# An antibody Fv against a pirin C-terminal domain-containing protein

Target sequence: MRKTFEFEVKGHNVKITNSWFSGAKLYVNGDLKDTDKTRVARGDVALLATNLGEAGFLQIKPLSTPFTVEMDAYLVVGNNSEHVYSSHKQLNQ

Starting Fv: VH: QVQLQESGAELVRPGASVKLSCKASGYTFTQYLMNWVKQRPGQGLEWIGNIFPFKGRINYNQKFKDKATLTVDKSSNTAYIQLSSPTSEDSAVYYCTREDEGFRYWGQGTTLTVSA VL: DIQLTQSPALMSASPGEKVTMTCSASSSVDSIYWYQQKPRSSPKPWIYLTSNLASGVPARFSGSGSGTSYSLTISSMEAEDAATYYCQQGSSSPWTFGGGTKLELK

A model of the two together, with the target as the first chain:
């Protein structure tokens, strides 16, 4: 079963696909930027990441639950980390 | 200012392993993929692979998986490519290039010549 | 692997002429990158994400396309535009380049 996560950050189109066969893949504007094959993720490690140029350093923290996977994305600029996407939490912005 | 400084030209005998370097400066080394590209005389560009210093992930073009070994030294902001068992087919210019919405920054290239 | 086929392999143009070169992908990609290379020099980023000019690239250059068909256009050839141009895709590993179009001044 493939699960897809899509969102926009600072004008960049971000897509994450996760499947048993191919693992997790991070795309920005259609370009493959990172992959990860970790089977169980605890939500506290940036298992996928990519630079978005001047916009900052995008970090993806996957979280495995008993029935699915969730994704949290953080944009790091200098010493600041902003939570910019969650598949399972409501973000205030 | 982003700079990628590659090691000097190399002349090697067939079979003698060789390691080329790319020293990066002017940016946060761990946050960008470092790519290696091969160009033979009169031929186009071939992507060899990349390494992501942030997490140590290496991705190889399958054509080169038994030829090239990519490493980094994060303390010196240096990327390396090691070529095993060089043959005349490995004689080329080798570029390191930083990926950032395409290959935005390129080293000056290192010419490798493998003697017959 | 996604193969990129550039056409023509070699072309020439007089100053002031419009130049168009193409990059065809063996399967769909989301965008194409273009690089300019002159002899004894590293490739230079020229066009990114299909249509955006890299820093310092003259406005006479443009890029367009989608799916499997992309192009680079020079609205009016200048002598300094003589170079080899490469296209590149990053949608699928391995990342691949086209074989290049060598543009000469007639």
């Amino acid at each position: 079963m493939r699960k897809t996560f899509e969102f926009e950050v600072k004008g960049h189109n971000v897509k994450i696909t996760n499947s048993w066969f191919s693992g997790a893949k991070l795309y920005v504007n259609g370009d493959l930027k990172d992959t990860d094959k970790t089977r169980v993720a605890r939500g506290d490690v940036a298992l996928l990441a990519t630079n978005l140029g001047e916009a900052g350093f995008l970090q993806i923290k996957p979280l495995s639950t008993p029935f699915t996977v969730e994704m949290d994305a953080y944009l790091v600029v200098g010493n600041n980390s902003e939570h910019v996407y969650s598949s399972h939490k409501q973000l205030n912005q | 200012q982003v700079q990628l400084q590659e090691s000097g030209a190399e002349l090697v005998r067939p079979g003698a392993s060789v390691k080329l370097s790319c020293k990066a400066s002017g940016y946060t080394f761990t946050q960008y993929l470092m790519n290696w590209v091969k160009q033979r005389p009169g031929q186009g560009l071939e992507w060899i692979g990349n390494i992501f210093p942030f997490k140590g992930r290496i991705n190889y073009n399958q054509k080169f998986k038994d030829k090239a070994t990519l490493t980094v030294d994060k303390s010196s902001n240096t990327a390396y490519i090691q070529l095993s068992s060089p043959t005349s087919e490995d004689s080329a210019v080798y570029y390191c290039t930083r990926e950032d919405e395409g290959f935005r920054y390129w080293g000056q290239g290192t010419t490798l010549t493998v003697s017959a | 692997d996604i193969q990129l086929t550039q056409s023509p392999a070699l072309m020439s143009a007089s100053p002031g002429e419009k130049v168009t070169m193409t990059c065809s992908a063996s399967s769909s990609v989301d965008s194409i990158y273009w690089y300019q290379q002159k002899p004894r020099s590293s490739p230079k980023p020229w066009i990114y994400l299909t249509s955006n000019l890299a820093s310092g690239v003259p406005a006479r250059f443009s890029g367009s396309g989608s799916g499997t068909s992309y192009s680079l256009t020079i609205s009016s050839m200048e002598a300094e535009d003589a170079a080899t141009y490469y296209c590149q895709q990053g949608s699928s590993s391995p990342w691949t380049f086209g074989g290049g179009t060598k543009l000469e001044l007639k």

The target is a pirin C-terminal domain-containing protein from Gammaproteobacteria. Antibody residues carry HC or LC for heavy or light chain, and unprefixed residues are the target's. Numbering is sequential along each chain and follows no antibody scheme.

The site lies mostly on strands, with a charged stretch from Asp31 to Asp36 and a hydrophobic patch around Ala46, Ala49 and Phe57. In the starting design, HC Phe52 and HC Phe54 cover the patch, HC Lys55 and HC Arg57 pair with Asp34, and HC Glu99 pairs with Lys33. The light chain meets Gly30 through Leu32.

All structures here are predicted, and the changes in binding are computed from them rather than measured. Each variant is built on the template, the best design so far.

## The Phe57 patch and the Asn29 loop

With HC Phe52→Ala, predicted affinity decreases. The ring rests against Asp34, Ala49 and Phe57, whereas alanine holds no steady contact. A new hydrogen bond from HC Asp100 to the Gly53 backbone apparently cannot make up the loss.

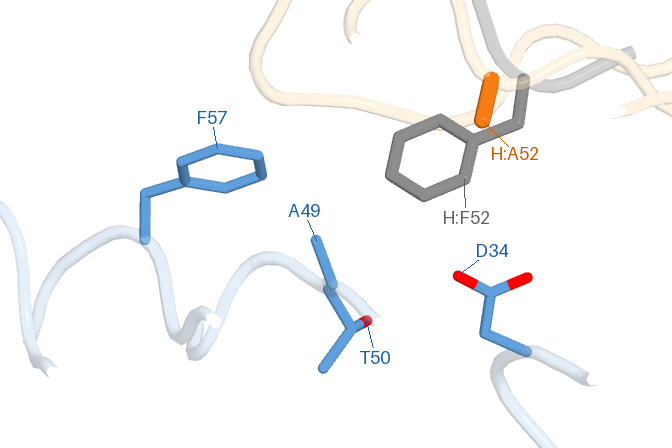
HC Phe52→Ala near Asp34, Ala49 and Phe57, with the old side chain gray, the new one orange and the target blue. The close-ups each come from a single predicted structure, whose polar contacts are dashed; the text goes by what most predictions agree on, which may be fewer bonds.

HC Gln31→Arg together with LC Ser31→Asn makes the modelled interaction stronger, and this variant becomes the template. Arginine lies against Phe57 as glutamine does. The asparagine hydrogen-bonds to the Asn29 backbone, where the shorter serine only grazes the target. That bond is a plausible contributor, but neither mutation is tested alone.

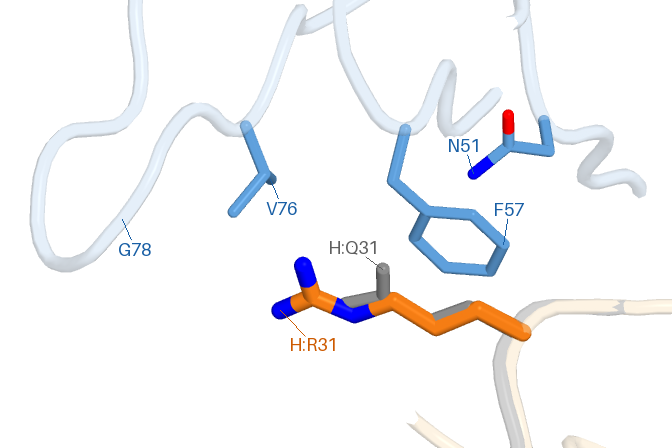
HC Gln31→Arg beside Asn51, Phe57 and Val76.

Combining HC Arg31→Gln with LC Asn31→Tyr lowers predicted affinity. Glutamine still meets Phe57, while tyrosine leans on Asn29 without the backbone hydrogen bond. The cost could come from losing that bond, the arginine, or both.

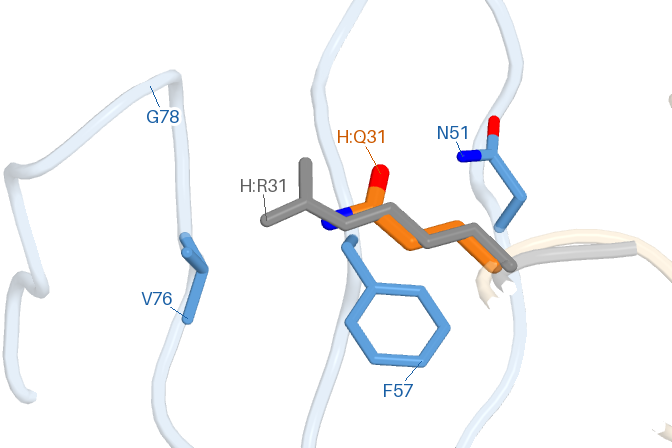
HC Arg31→Gln beside Asn51, Phe57 and Val76.

## His12 and the Leu32 backbone

HC Glu101→Tyr leaves predicted affinity about the same. Glutamate only brushes His12, Asn29 and Lys33, while tyrosine packs against His12 and hydrogen-bonds to it. The added contact brings no clear benefit, and the template keeps glutamate.

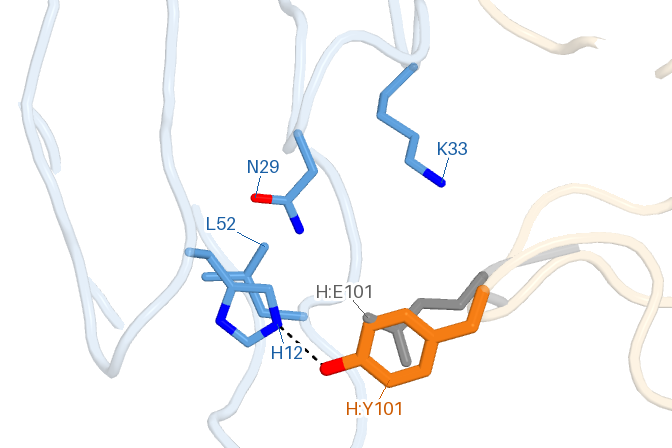
HC Glu101→Tyr among His12, Asn29 and Lys33.

When HC Arg31→Lys is paired with LC Gly90→Asp, the modelled interaction gets much weaker. In the template, these positions touch Phe57 and form a backbone hydrogen bond with Leu32, respectively. The variant cannot be placed reliably, so its contacts are unknown. A new carboxylate near Asp31 might be repelled, though that is conjecture.

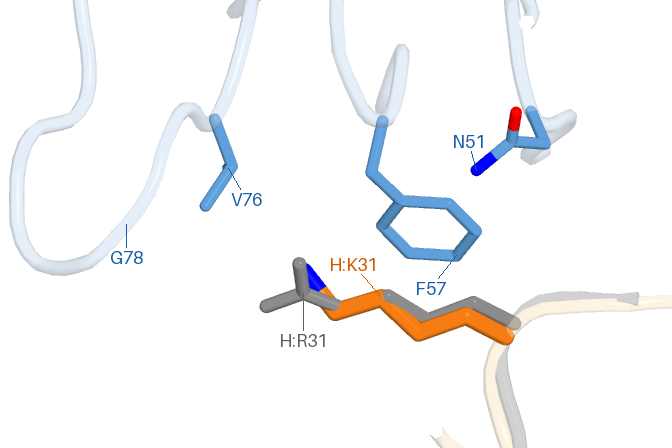
HC Arg31→Lys laid onto the template's pose, near Asn51 and Phe57.

## Around Ala49, Asn51 and Phe57

HC Tyr32→Asn with HC Phe52→Lys produces little change in predicted affinity, and neither is kept. Asparagine preserves the hydrogen bond to Asn51, and lysine trades the ring's packing for a salt bridge to Asp34. The pose shifts: HC Phe54 leaves the hydrophobic patch, while HC Glu99 and HC Asp100 reach Asn51. This looks like a different arrangement whose gains and losses balance.

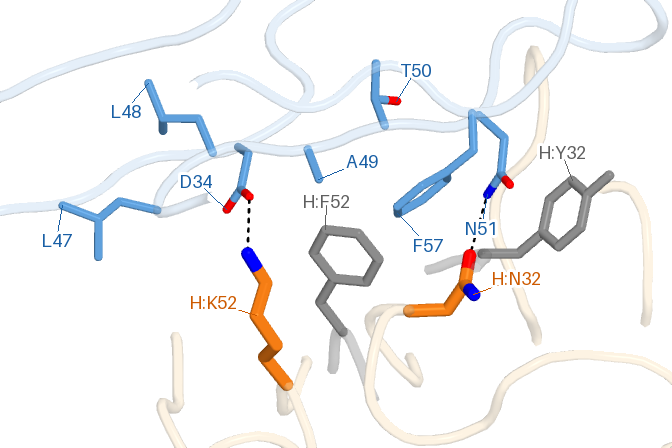
HC Phe52→Lys and HC Tyr32→Asn with Asp34, Ala49, Asn51 and Phe57.

On HC Phe52→Tyr, predicted affinity falls sharply. Tyrosine gains hydrogen bonds to the Ala49 and Thr50 backbone but loses Phe57, and HC Arg57 stops packing against Asp34. Accommodating the hydroxyl may displace the ring, but the contacts do not explain why this costs more than alanine does.

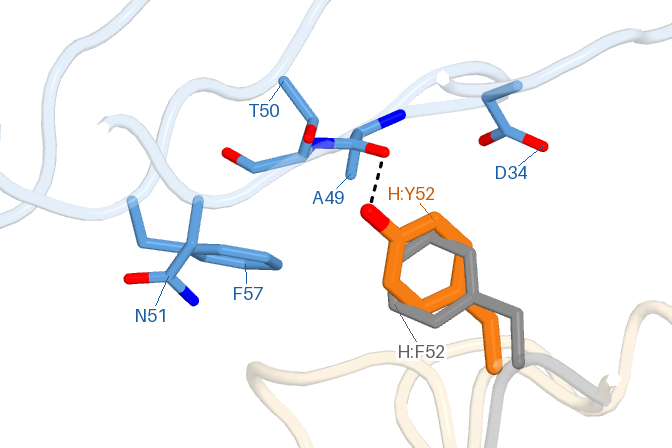
HC Phe52→Tyr near Asp34, Ala49, Thr50 and Phe57.

HC Arg31→Trp plus HC Glu99→Lys weakens the modelled interaction. Tryptophan keeps the contact with Phe57, but the salt bridge to Lys33 gives way to neighbouring positive charges. Repulsion is the likely problem, despite a new backbone hydrogen bond from HC Asp100 to Lys33, though the tryptophan may also contribute.

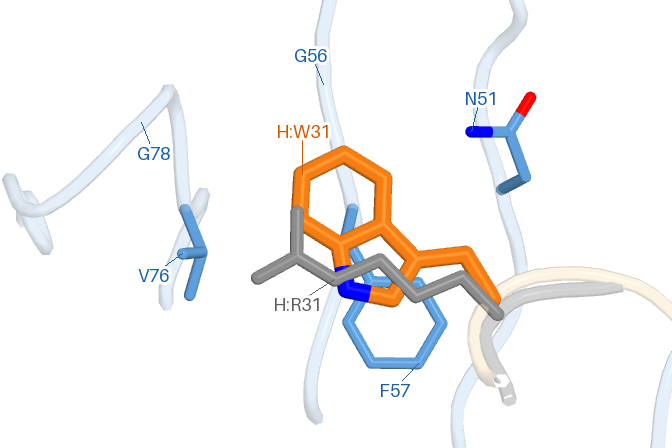
HC Arg31→Trp beside Asn51, Gly56 and Phe57.

## Between the Asp34 and Leu47 strands

With HC Lys55→Phe, predicted affinity increases, and the mutation joins the template. Lysine's salt bridge to Asp34 and its hydrogen bonds to the Thr35 and Leu47 backbone are exchanged for packing along Ala46, Leu47, Leu48 and Ala49. HC Phe54 lets go of Ala46 and Ala49, while HC Arg57 picks up the Thr35 backbone and a salt bridge to Asp36. The ring seems to bury nonpolar surface while the arginine takes over the polar work.

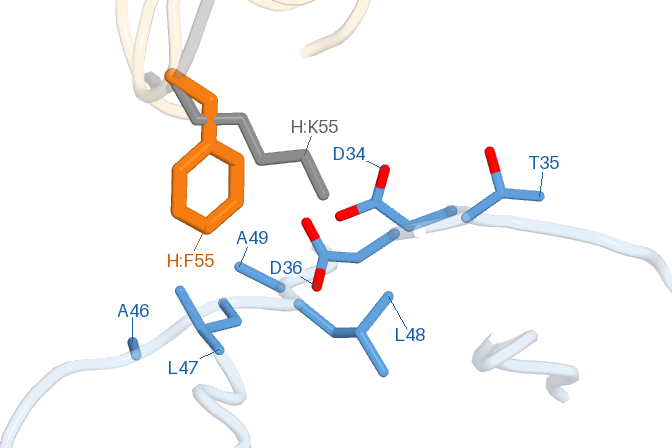
HC Lys55→Phe with Asp34 to Asp36 and Ala46 to Ala49.

HC Arg57→Phe greatly weakens the modelled interaction. Arginine pairs with Asp34 and Asp36 and hydrogen-bonds to the Thr35 and Leu47 backbone. A phenyl ring can do none of this, which may be why no dependable pose emerges.

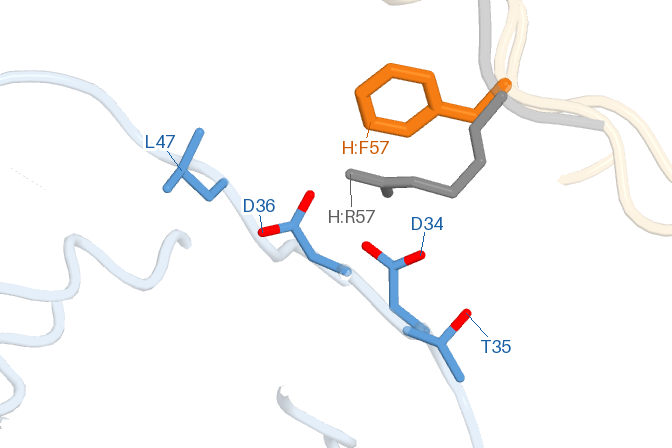
HC Arg57→Phe laid onto the template's pose, near Asp34, Thr35, Asp36 and Leu47.

## Asn51 and the light-chain contacts

For HC Tyr32→Leu with LC Asn31→Met, the drop in predicted affinity is large. Leucine still touches Asn51 but lacks tyrosine's hydrogen bond, and methionine merely skims Asn29 and Asp31. The pose also shifts, suggesting that one or both of the lost hydrogen bonds help seat this template.

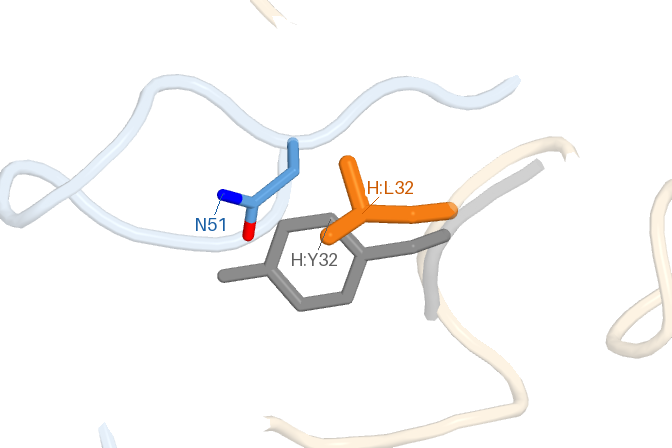
HC Tyr32→Leu next to Asn51.

HC Phe55→Lys alongside LC Ser91→Tyr decreases predicted affinity. Lysine recovers its earlier polar contacts, but the ring's packing disappears and HC Arg57 loses Asp36 and the Leu47 backbone. The tyrosine, like serine, hardly reaches the target, so the heavy-chain mutation is the likelier cause.

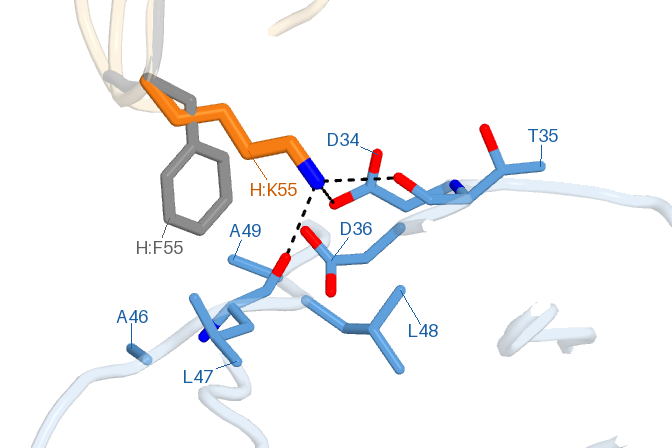
HC Phe55→Lys with Asp34 to Asp36 and Ala46 to Ala49.

## The acidic stretch from Asp31 to Asp36

HC Phe52→Ile and HC Arg57→Ala together leave the modelled interaction far weaker. They remove the ring that meets Ala49 and Phe57 and the charge that pairs with Asp34 and Asp36. No trustworthy pose is found, and the loss cannot be divided between them.

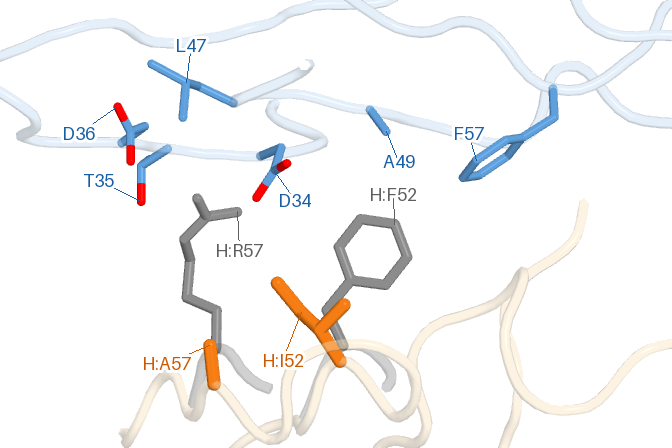
HC Arg57→Ala and HC Phe52→Ile laid onto the template's pose, near Asp34, Asp36, Ala49 and Phe57.

HC Leu33→Tyr and LC Gly90→Leu together raise predicted affinity, and both are carried forward. HC Leu33 scarcely reaches Lys33, whereas tyrosine packs against Asp34 and hydrogen-bonds to it. LC Leu90 keeps the backbone bond with Leu32 and adds contact with Asp31. Elsewhere, the hydrogen bond to Asn51 passes from HC Tyr32 to the HC Arg31 backbone, and HC Glu99 comes close to the like-charged Asp31. Fuller packing probably outweighs that repulsion, although either mutation could be responsible.

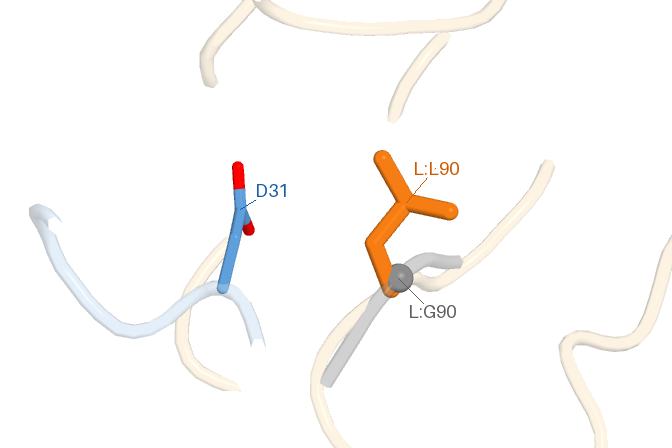
LC Gly90→Leu next to Asp31.

With HC Arg31→Asn and HC Phe55→Lys, predicted affinity holds roughly steady, and the template stands. Asparagine keeps Phe57 but loses the backbone bond to Asn51, to which HC Tyr32 bonds again. Lysine gives up the ring's packing and takes the Asp34 salt bridge from HC Arg57. The advantage of HC Phe55 may therefore depend on its surroundings, or the asparagine may offset its loss.

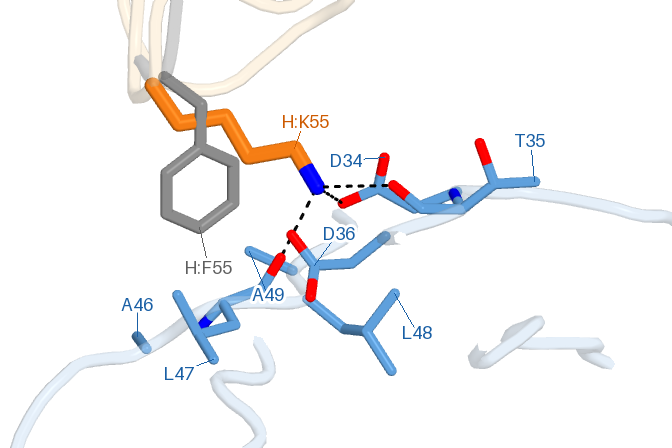
HC Phe55→Lys with Asp34, Thr35, Leu47 and their neighbours.

## The whole interface

The best design carries HC Gln31→Arg, HC Leu33→Tyr, HC Lys55→Phe, LC Ser31→Asn and LC Gly90→Leu. Its predicted affinity is far higher than that of the starting Fv, and its interface is modelled with confidence.

Final Fv: VH: QVQLQESGAELVRPGASVKLSCKASGYTFTRYYMNWVKQRPGQGLEWIGNIFPFFGRINYNQKFKDKATLTVDKSSNTAYIQLSSPTSEDSAVYYCTREDEGFRYWGQGTTLTVSA VL: DIQLTQSPALMSASPGEKVTMTCSASSSVDNIYWYQQKPRSSPKPWIYLTSNLASGVPARFSGSGSGTSYSLTISSMEAEDAATYYCQQLSSSPWTFGGGTKLELK

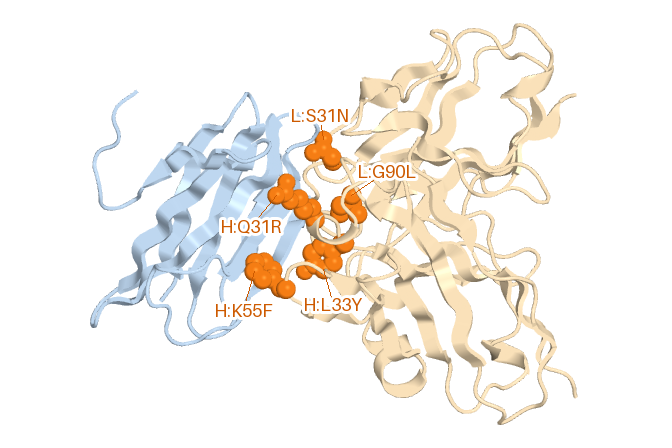
The final complex, with the target pale blue, the Fv pale orange and the side chains that differ from the start as orange spheres.

The predictions favor a heavy chain that serves both halves of the site. HC Phe52, HC Phe54 and HC Phe55 cover the hydrophobic patch, with HC Phe55 the only gain shown by a single mutation. HC Arg57 supplies positive charge for Asp34 and Asp36 and donors for the nearby backbone, while an acid at HC 99 suits Lys33. Around this core, paired mutations support arginine at HC 31, tyrosines at HC 32 and HC 33, a hydrogen-bonding amide at LC 31 and leucine at LC 90.

The predictions argue against alanine or tyrosine at HC 52 and against a nonpolar replacement for HC Arg57. Less directly, they disfavor a positive charge at HC 99, an acid at LC 90, and making HC 32 and LC 31 both nonpolar. An added hydrogen bond is no guarantee of a predicted gain, so each should be weighed against the packing and charge pairs it disturbs.